# Side-chain replacements in an antibody Fv against NAD(P)H-quinone oxidoreductase subunit I

The target was NAD(P)H-quinone oxidoreductase subunit I, chloroplastic, from Methanosarcinales, possibly a single domain of it.

Target sequence: MANQMSFKKVKVSEECVGCGVCETVCPVNNLLEDGAEFDPDRAKLAIKVTNGEAAVDEEVCLTCGTCTFNCPSGAVYAEYEPRAS

Starting Fv, numbered sequentially along each chain: VH: EVQLQESGPSLVKPSQTLSLTCSVTGDSISNRQWSWIRKFPGNKLEYMGYINPGGITAYHPSLKSRISITRDTSKNQHYLQLSSVTTEDTATYYCANLYFSYWGEGTLVTVSA VL: DIVLTQSPATLSVTPGDSVSLSCRASQSVFFVLHWYQQKSHESPRLLIKYASTRASGIPSRFSGSGSGTDFTLSINSVETEDFGMYFCQQNYPTPYTFGGGTKLEIK

The two are predicted to dock like this:
Amino acid sequence: MANQMSFKKVKVSEECVGCGVCETVCPVNNLLEDGAEFDPDRAKLAIKVTNGEAAVDEEVCLTCGTCTFNCPSGAVYAEYEPRAS
Amino acid sequence: EVQLQESGPSLVKPSQTLSLTCSVTGDSISNRQWSWIRKFPGNKLEYMGYINPGGITAYHPSLKSRISITRDTSKNQHYLQLSSVTTEDTATYYCANLYFSYWGEGTLVTVSA
Amino acid sequence: DIVLTQSPATLSVTPGDSVSLSCRASQSVFFVLHWYQQKSHESPRLLIKYASTRASGIPSRFSGSGSGTDFTLSINSVETEDFGMYFCQQNYPTPYTFGGGTKLEIK
């Protein structure tokens, strides 16, 4: 059953083509853009396309998986690990 | 202030193509992801699909063979086309941004012989 | 497809009452669930995004809670302008889906 694995982090494979879907659907990114307390000097997006490739900021990412479920090519995917006992 | 307005025919015959325009003011359509949603009689809402800033589209699987969402950035408009309509496509059609904080006024489209 | 089940279908209250509306998802949507209000002859209006964050301009009497599969919209001291339809919506996996709605009506 799915209980044996837990979501560790978001990964990006070499199949990424930089389409931007992950960046636009990310809840963290969208909440940052919406905030009146937005810090323009240090806005840290959880996932961003740079030079045609998606990159994840693990300090900001909440590991919700939204980007993985919405990536058209599957290049943005979830890494799982065995659930700690 | 971002504003959206739907336009197009209110009556479409079965088997024809439904074509709607969403006109956007107050922001460039290139900056956001834009969606189409419809509301059936009986208050049932259905997400139809979107177009993102890069021109990538995604569609509800039940509509994938009949739907097309396109845009014209020079007119700041995006468009819905739904082919082979039946009376089951009678609904109020809305355009909206991805998170539905901006909605158009909606346009009722009736499919009837 | 993720089915969102809203309950109750209809809630009849007197202005000043406090109410809670339920939305249950057939699978986890994490916190990627939003609440909308739609009054007769109007477009939907975003109330709560991402389970608990009020949208801009929404009165503090509206609040949201929950995660995973169970979500609640609370209205503290219902006002007369609050009567209408309430929908939950998820955009976690595609296809994005809406709940069937709860009608809030005057008793």
């Amino acid at each position: 059953m799915a209980n044996q694995m837990s979501f560790k982090k978001v990964k990006v494979s070499e199949e990424c083509v930089g389409c931007g879907v992950c960046e636009t659907v990310c809840p963290v990114n969208n909440l940052l853009e919406d905030g009146a307390e937005f810090d323009p000097d240090r806005a840290k997006l959880a996932i961003k396309v740079t030079n045609g490739e998606a990159a994840v900021d693990e300090e900001v990412c909440l590991t919700c998986g939204t980007c993985t479920f919405n990536c058209p090519s599957g290049a943005v995917y979830a890494e799982y690990e065995p659930r700690a006992s | 202030e971002v504003q959206l307005q739907e336009s197009g025919p209110s009556l479409v015959k079965p088997s024809q193509t439904l074509s709607l325009t969403c006109s956007v003011t107050g922001d460039s359509i290139s900056n956001r992801q834009w969606s189409w949603i419809r509301k059936f009689p009986g208050n049932k809402l259905e997400y139809m699909g979107y177009i993102n800033p890069g021109g990538i589209t995604a569609y509800h699987p039940s509509l994938k063979s009949r739907i097309s969402i396109t845009r014209d950035t020079s007119k700041n408009q995006h468009y819905l086309q739904l082919s082979s309509v039946t009376t089951e496509d009678t609904a109020t059609y809305y355009c909206a941004n991805l998170y539905f904080s901006y909605w158009g006024e909606g346009t009722l489209v009736t499919v009837s012989a | 497809d993720i089915v969102l089940t809203q309950s109750p279908a209809t809630l009849s209250v007197t202005p000043g009452d406090s109410v809670s509306l339920s939305c249950r998802a057939s699978q986890s949507v994490f916190f990627v669930l939003h609440w909308y209000q739609q009054k007769s002859h109007e477009s939907p209006r975003l109330l709560i995004k991402y389970a608990s964050t009020r949208a801009s301009g929404i009165p503090s009497r509206f609040s949201g809670s929950g995660s995973g599969t169970d979500f609640t919209l609370s209205i503290n001291s219902v006002e007369t302008e609050d009567f209408g339809m309430y929908f939950c919506q998820q955009n976690y996996p595609t296809p994005y889906t809406f709940g069937g709605g709860t009608k809030l009506e005057i008793k």

All structures here were computed, and every binding outcome is a prediction drawn from those models rather than a measurement.

## Candidate 1

The heavy L98S/light F31V variant was modelled, and the predicted verdict was strongly detrimental. In the starting design, heavy L98 in CDR-H3 had rested on target T24, and light F31 in CDR-L1 had covered target P27 and L62. Both replacements removed nonpolar bulk, which plausibly cost packing at both sites. The variant could not be placed reliably on the target, and the two effects could not be separated. The starting design remained the running best.

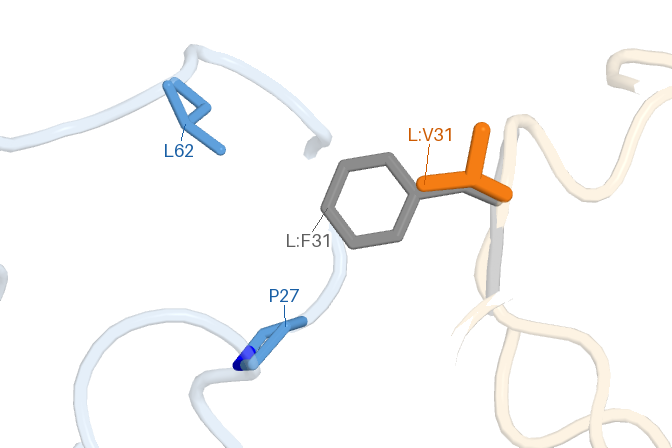
Light F31V near target P27 and L62, with the variant laid onto the earlier pose; in close-ups the old side chain is gray, the new one orange and the target's residues blue. Throughout, dashed lines are the polar contacts of just the one model drawn; only those that persist from model to model count as bonds in the text.

## Candidate 2

If heavy Q33Y/light Y50R went ahead, the models predicted, the running best would be by far the better binder. Heavy Q33 in CDR-H1 had lain against target T24, and light Y50 in CDR-L2 against target P27 and L31. Tyrosine may have crowded the first site, or arginine may have been a poor substitute for a ring on the nonpolar second site. No dependable binding geometry emerged to test either idea, and the pair was dropped.

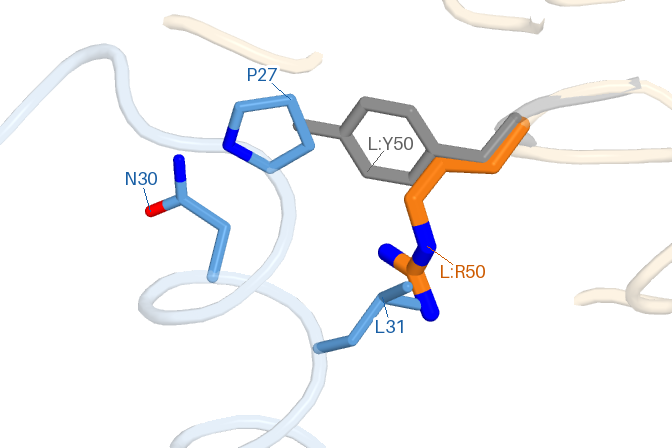
Light Y50R near target P27, N30 and L31, with the variant laid onto the earlier pose.

## Candidate 3

Once heavy Y50F/light P93R was introduced, the predicted interaction strengthened. Heavy Y50 in CDR-H2 had only grazed target V21, whereas phenylalanine packed against it, perhaps because a ring without a hydroxyl sat more easily beside valine. In CDR-L3, light R93 kept the contact that proline had made with target F69; arginine can lay its long chain and flat charged end along an aromatic ring. Neither replacement could be credited alone. Both entered the new running best.

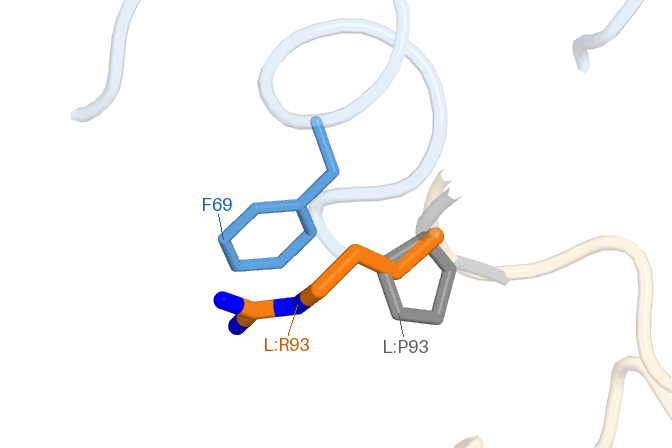
Light P93R beside target F69.

## Candidate 4

For heavy F50L/light T94R, the predicted effect on binding was essentially null. Heavy L50 lost the ring's steady contact with target V21. Light T94 in CDR-L3 had merely brushed target F69 and N70, and arginine hydrogen-bonded to N70. Elsewhere, heavy Q33 traded a hydrogen bond to target T24 for packing, heavy P53 left T24, and heavy I56 left target C19. Gains and losses may have cancelled, and the running best stayed.

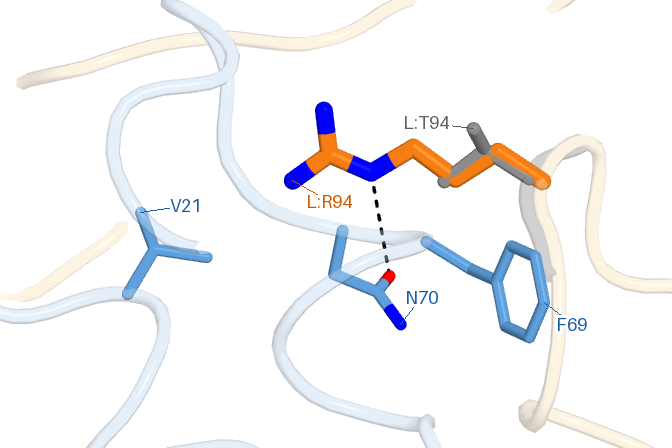
Light T94R with target V21, F69 and N70.

## Candidate 5

With heavy I56L/light Y50I, predicted affinity for the target decreased sharply. Heavy I56 in CDR-H2 had packed against target C19 and V21, while light Y50 had spanned target P27, N30 and L31. Both new side chains were hydrophobic, so shape was a likelier problem than polarity: leucine branches differently from isoleucine, and isoleucine lacks tyrosine's broad face. The modelled complex was too uncertain to show which mattered. Neither was kept.

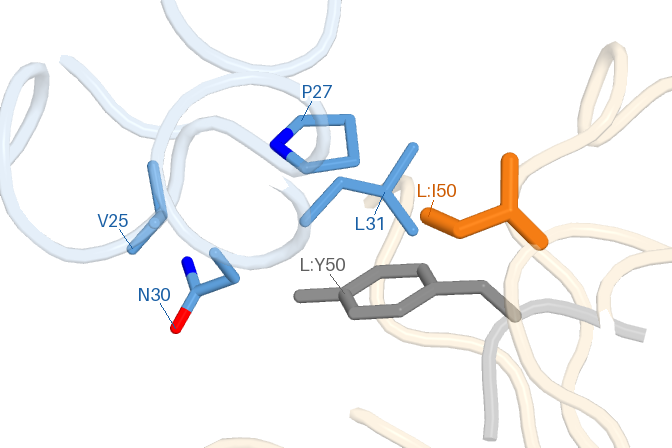
Light Y50I with target V25, P27, N30 and L31.

## Candidate 6

This candidate carried heavy G54A and roughly matched the running best in predicted binding. Glycine at this CDR-H2 position had made only glancing contact with C19, in a target loop, and alanine did the same. The added methyl group apparently found room but nothing useful to pack against. Glycine was retained.

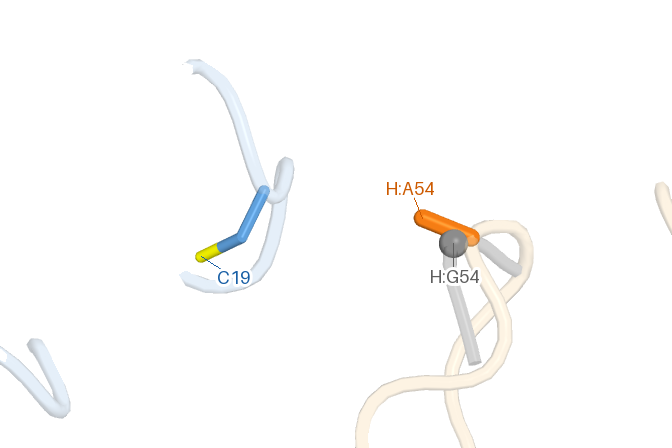
Heavy G54A near target C19.

## Candidate 7

The heavy F100K variant was evaluated, and the predicted verdict was beneficial. Phenylalanine at this CDR-H3 position had made no consistent target contact, and lysine just reached target E33. With target D34 also in that helical stretch, a positive charge may have helped through longer-range attraction, although no salt bridge was seen.

Contacts around target T24 shifted too: heavy Y99 gained packing there, heavy Q33 exchanged its hydrogen bond for packing, and heavy P53 lost contact. The benefit could therefore have been partly indirect. This became the running best.

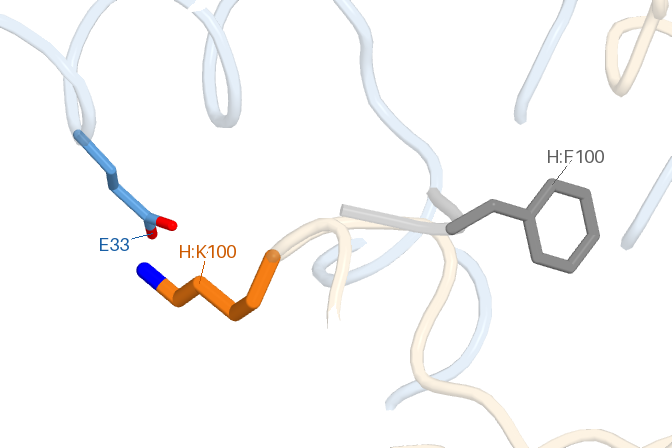
Heavy F100K near target E33, with the old binder laid onto the new pose.

## Candidate 8

If heavy Y99N were adopted, the running best was expected to be the better binder. Heavy Y99 in CDR-H3 had lain across target T24, V25 and N30, all in helices. Asparagine offered a hydrogen bond to N30 but none of that packing. Heavy Q33 returned to hydrogen bonding with T24, and heavy P53 regained contact with it. A short polar side chain seemed unable to make up for the surface that a large one had covered, so tyrosine stayed.

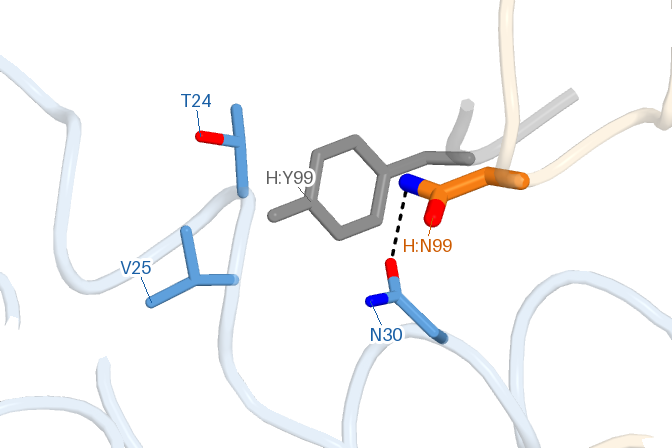
Heavy Y99N with target T24, V25 and N30.

## Candidate 9

Once heavy Y99F was introduced, the predicted interaction persisted essentially unaltered. Phenylalanine packed against target T24, V25 and N30 just as tyrosine had. Read alongside the asparagine variant, this suggested that tyrosine contributed mainly through its ring and that its hydroxyl was dispensable. The running best was unchanged.

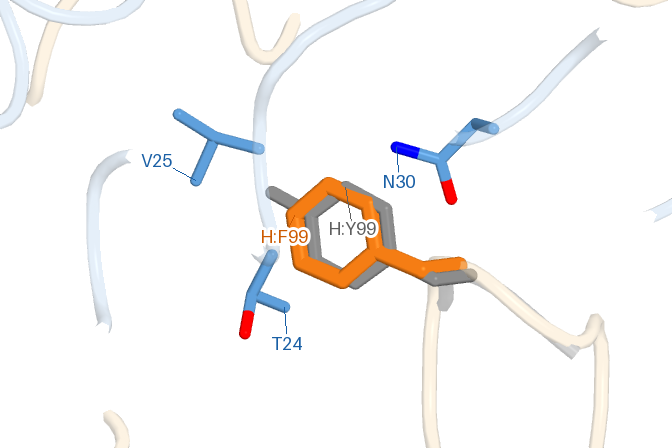
Heavy Y99F with target T24, V25 and N30.

## Candidate 10

For heavy N52H/P53K, the predicted effect on binding was favorable. Heavy N52 in CDR-H2 had hydrogen-bonded to the backbone of target C19 and packed against V21. Histidine made backbone hydrogen bonds to target C19, G20 and V21, and packed against G20, V21 and T24. Its polar ring seemed well suited to this stretch, where a loop met a helix and backbone groups were accessible.

Heavy P53 had lacked a stable contact, whereas lysine formed a salt bridge with target E23. These gains apparently outweighed the packing lost between heavy Q33 and target T24 and between heavy F50 and target V21. The individual shares remained unknown, and both replacements were carried into the new running best.

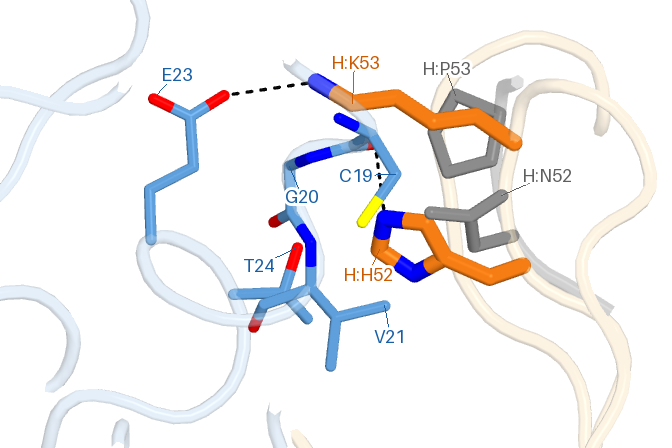
Heavy N52H/P53K with target C19, G20, V21, E23 and T24.

## Candidate 11

With light T53N, predicted affinity for the target was maintained. Threonine and asparagine at this CDR-L2 position both packed against target L31. Either small polar residue apparently supplied enough surface, and the amide gained no hydrogen bond to the target. The replacement was not carried forward.

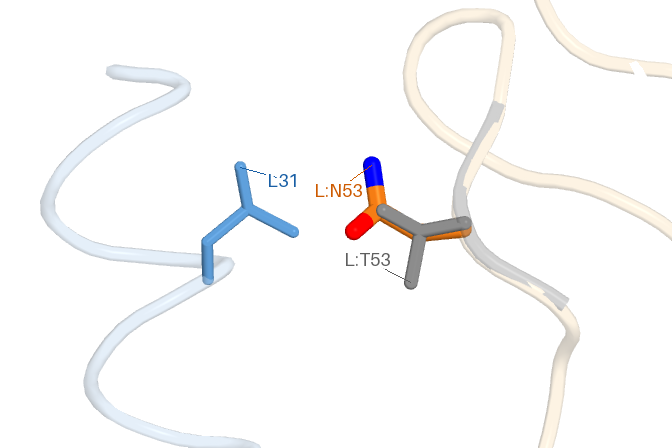
Light T53N beside target L31.

## Candidate 12

This candidate carried light F30D/T53N and was predicted to bind about as well as the running best. Light D30 in CDR-L1 still touched target C64, as phenylalanine had, although light Y92 lost its packing on that residue. Light N53 again met target L31. Since T53N alone had been neutral, the ring at light 30 appeared to contribute little. The running best stayed.

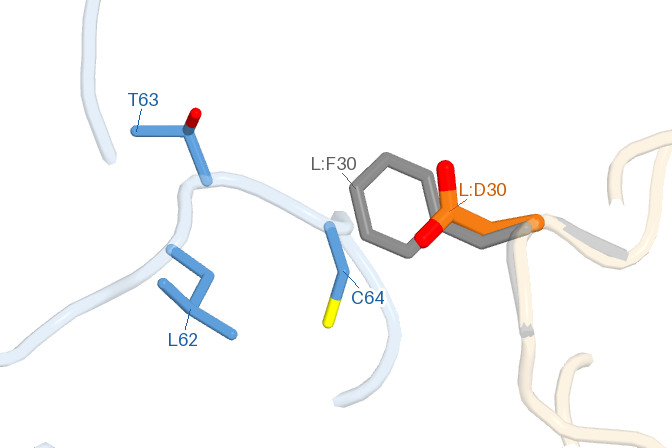
Light F30D with target L62, T63 and C64.

## Candidate 13

The light Y50E/R93S variant was assessed, and the predicted verdict was detrimental. Light E50 kept tyrosine's contacts with target P27 and L31 but lost N30, and light S93 still touched target F69. Farther away, heavy K53 lost its salt bridge to target E23, and heavy Y99 its packing on N30.

Both replacements shrank a side chain and made the binder more negative, plausibly a poor match for a surface bearing E23, E33 and D34. Either could have been responsible, and both were discarded.

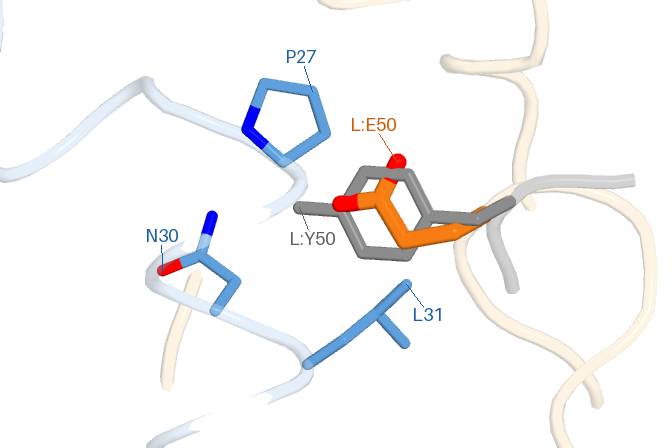
Light Y50E with target P27, N30 and L31.

## Candidate 14

If heavy Q33L/light Y96W went ahead, the running best was expected to be matched as a binder. Heavy L33 packed against target T24, which glutamine by then only skimmed. In CDR-L3, light W96 preserved tyrosine's hydrogen bond and packing with target N70 and also reached V25.

Heavy F50 gained packing on target V21, and heavy K53 on target C19. However, heavy H52 gave up its backbone hydrogen bonds to C19 and V21 while gaining a bond to T24. That rearrangement may have offset the added packing, and the pair was not kept.

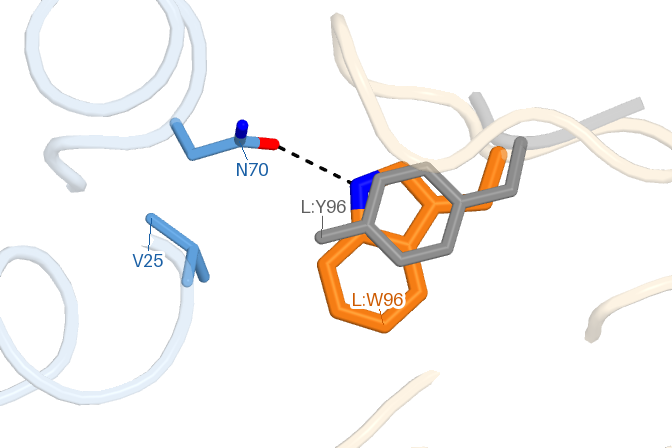
Light Y96W with target V25 and N70.

## Candidate 15

Once light Y92T/T94G was introduced, the predicted interaction remained much the same. Light Y92 in CDR-L3 had hydrogen-bonded to the backbone of target C64 and packed against C64, T66 and F69. Threonine kept only the F69 packing and the hydrogen bond from its own backbone to target N70. Light G94, like the threonine before it, was marginal to the interface.

New packing of light F30 on target F69 and heavy Q33 on target T24 may have compensated, but the contacts did not fully explain this tolerance. The running best stayed.

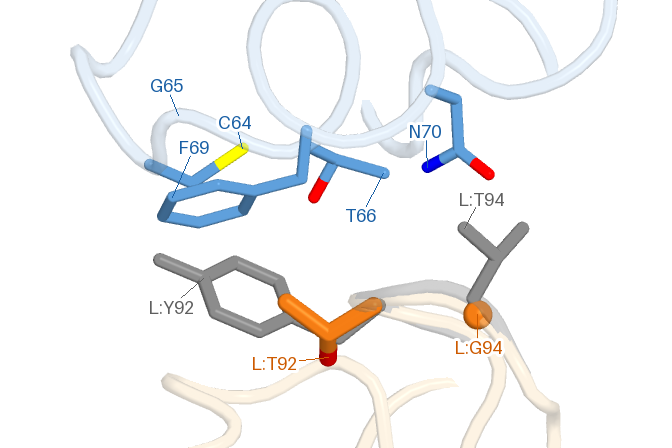
Light Y92T/T94G with target C64, G65, T66, F69 and N70.

## Candidate 16

For heavy Y99R/light Y92Q, the predicted effect on binding was about null. Heavy R99 gave up packing on target T24 and V25, but still packed against N30, hydrogen-bonded to its side chain and backbone, and formed salt bridges with target E33 and D34. Light Y50 also gained a hydrogen bond to N30. Light Q92 preserved tyrosine's contacts except for packing on target C64.

Unlike asparagine, arginine had the length and charge to engage the acidic residues, which may have repaid the loss of the ring. Neither replacement was carried forward.

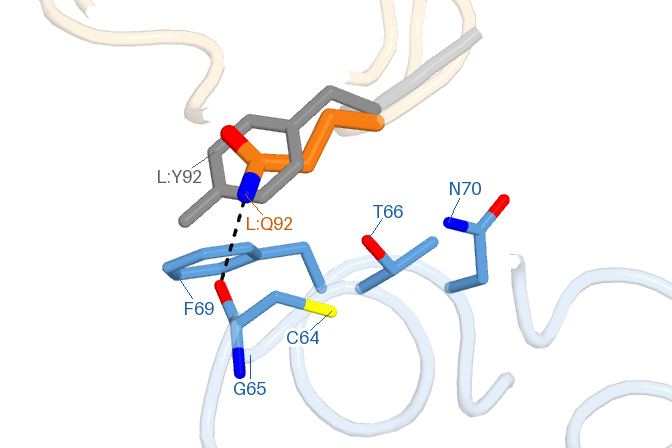
Light Y92Q with target C64, G65, T66, F69 and N70.

## Candidate 17

With light V29I, predicted affinity was essentially maintained. Neither side chain at this CDR-L1 position made lasting contact with the target. Light Y50 gained a hydrogen bond to target N30, and heavy H52 lost one to the backbone of target G20, with no evident net consequence. Valine was retained.

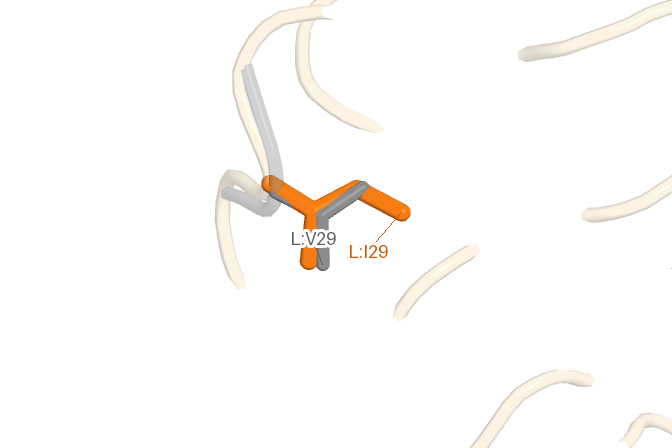
Light V29I, with no target residue close enough to be drawn.

## The overall best design

Candidate 10 was the best design overall. It carried heavy Y50F/N52H/P53K/F100K and light P93R, had a confidently modelled interface, and was predicted to bind far better than the starting Fv.

Final Fv sequence: VH: EVQLQESGPSLVKPSQTLSLTCSVTGDSISNRQWSWIRKFPGNKLEYMGFIHKGGITAYHPSLKSRISITRDTSKNQHYLQLSSVTTEDTATYYCANLYKSYWGEGTLVTVSA VL: DIVLTQSPATLSVTPGDSVSLSCRASQSVFFVLHWYQQKSHESPRLLIKYASTRASGIPSRFSGSGSGTDFTLSINSVETEDFGMYFCQQNYRTPYTFGGGTKLEIK

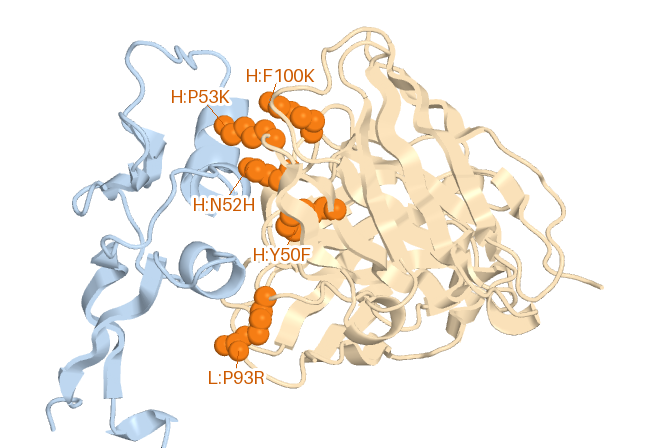
The whole final complex, with the target pale blue, the binder pale orange and the side chains that differ from the start as orange spheres.

## What the predictions favored against this target

The predictions favored positive charge near the target's acidic residues: heavy K53 paired with E23, light framework K49 paired with D34, and heavy K100 was introduced near E33. Only F100K improved predicted binding as a lone replacement. They also favored a polar ring, histidine, at heavy 52 against the target backbone from C19 to V21, though it was tested only alongside K53.

Large side chains carried much of the packing. Heavy 99 did equally well with tyrosine or phenylalanine across target T24, V25 and N30, and arginine was tolerated in a pair. Light F31 and Y50 covered target P27 and, between them, L31 and L62. Light Y92, R93 and Y96 engaged target F69 and N70, where the hydrogen bonds to N70 survived every replacement tried at light 92 and 96. Light 30, 53, 92 and 94 and heavy 54 accepted other side chains without predicted gain.

The clearest thing to avoid was a short polar residue at heavy 99. Every candidate that replaced light Y50 also lost predicted affinity, as did those that shrank heavy L98 and light F31 or changed heavy I56. Those were all paired replacements, so the predictions favored keeping these residues without establishing that each was essential.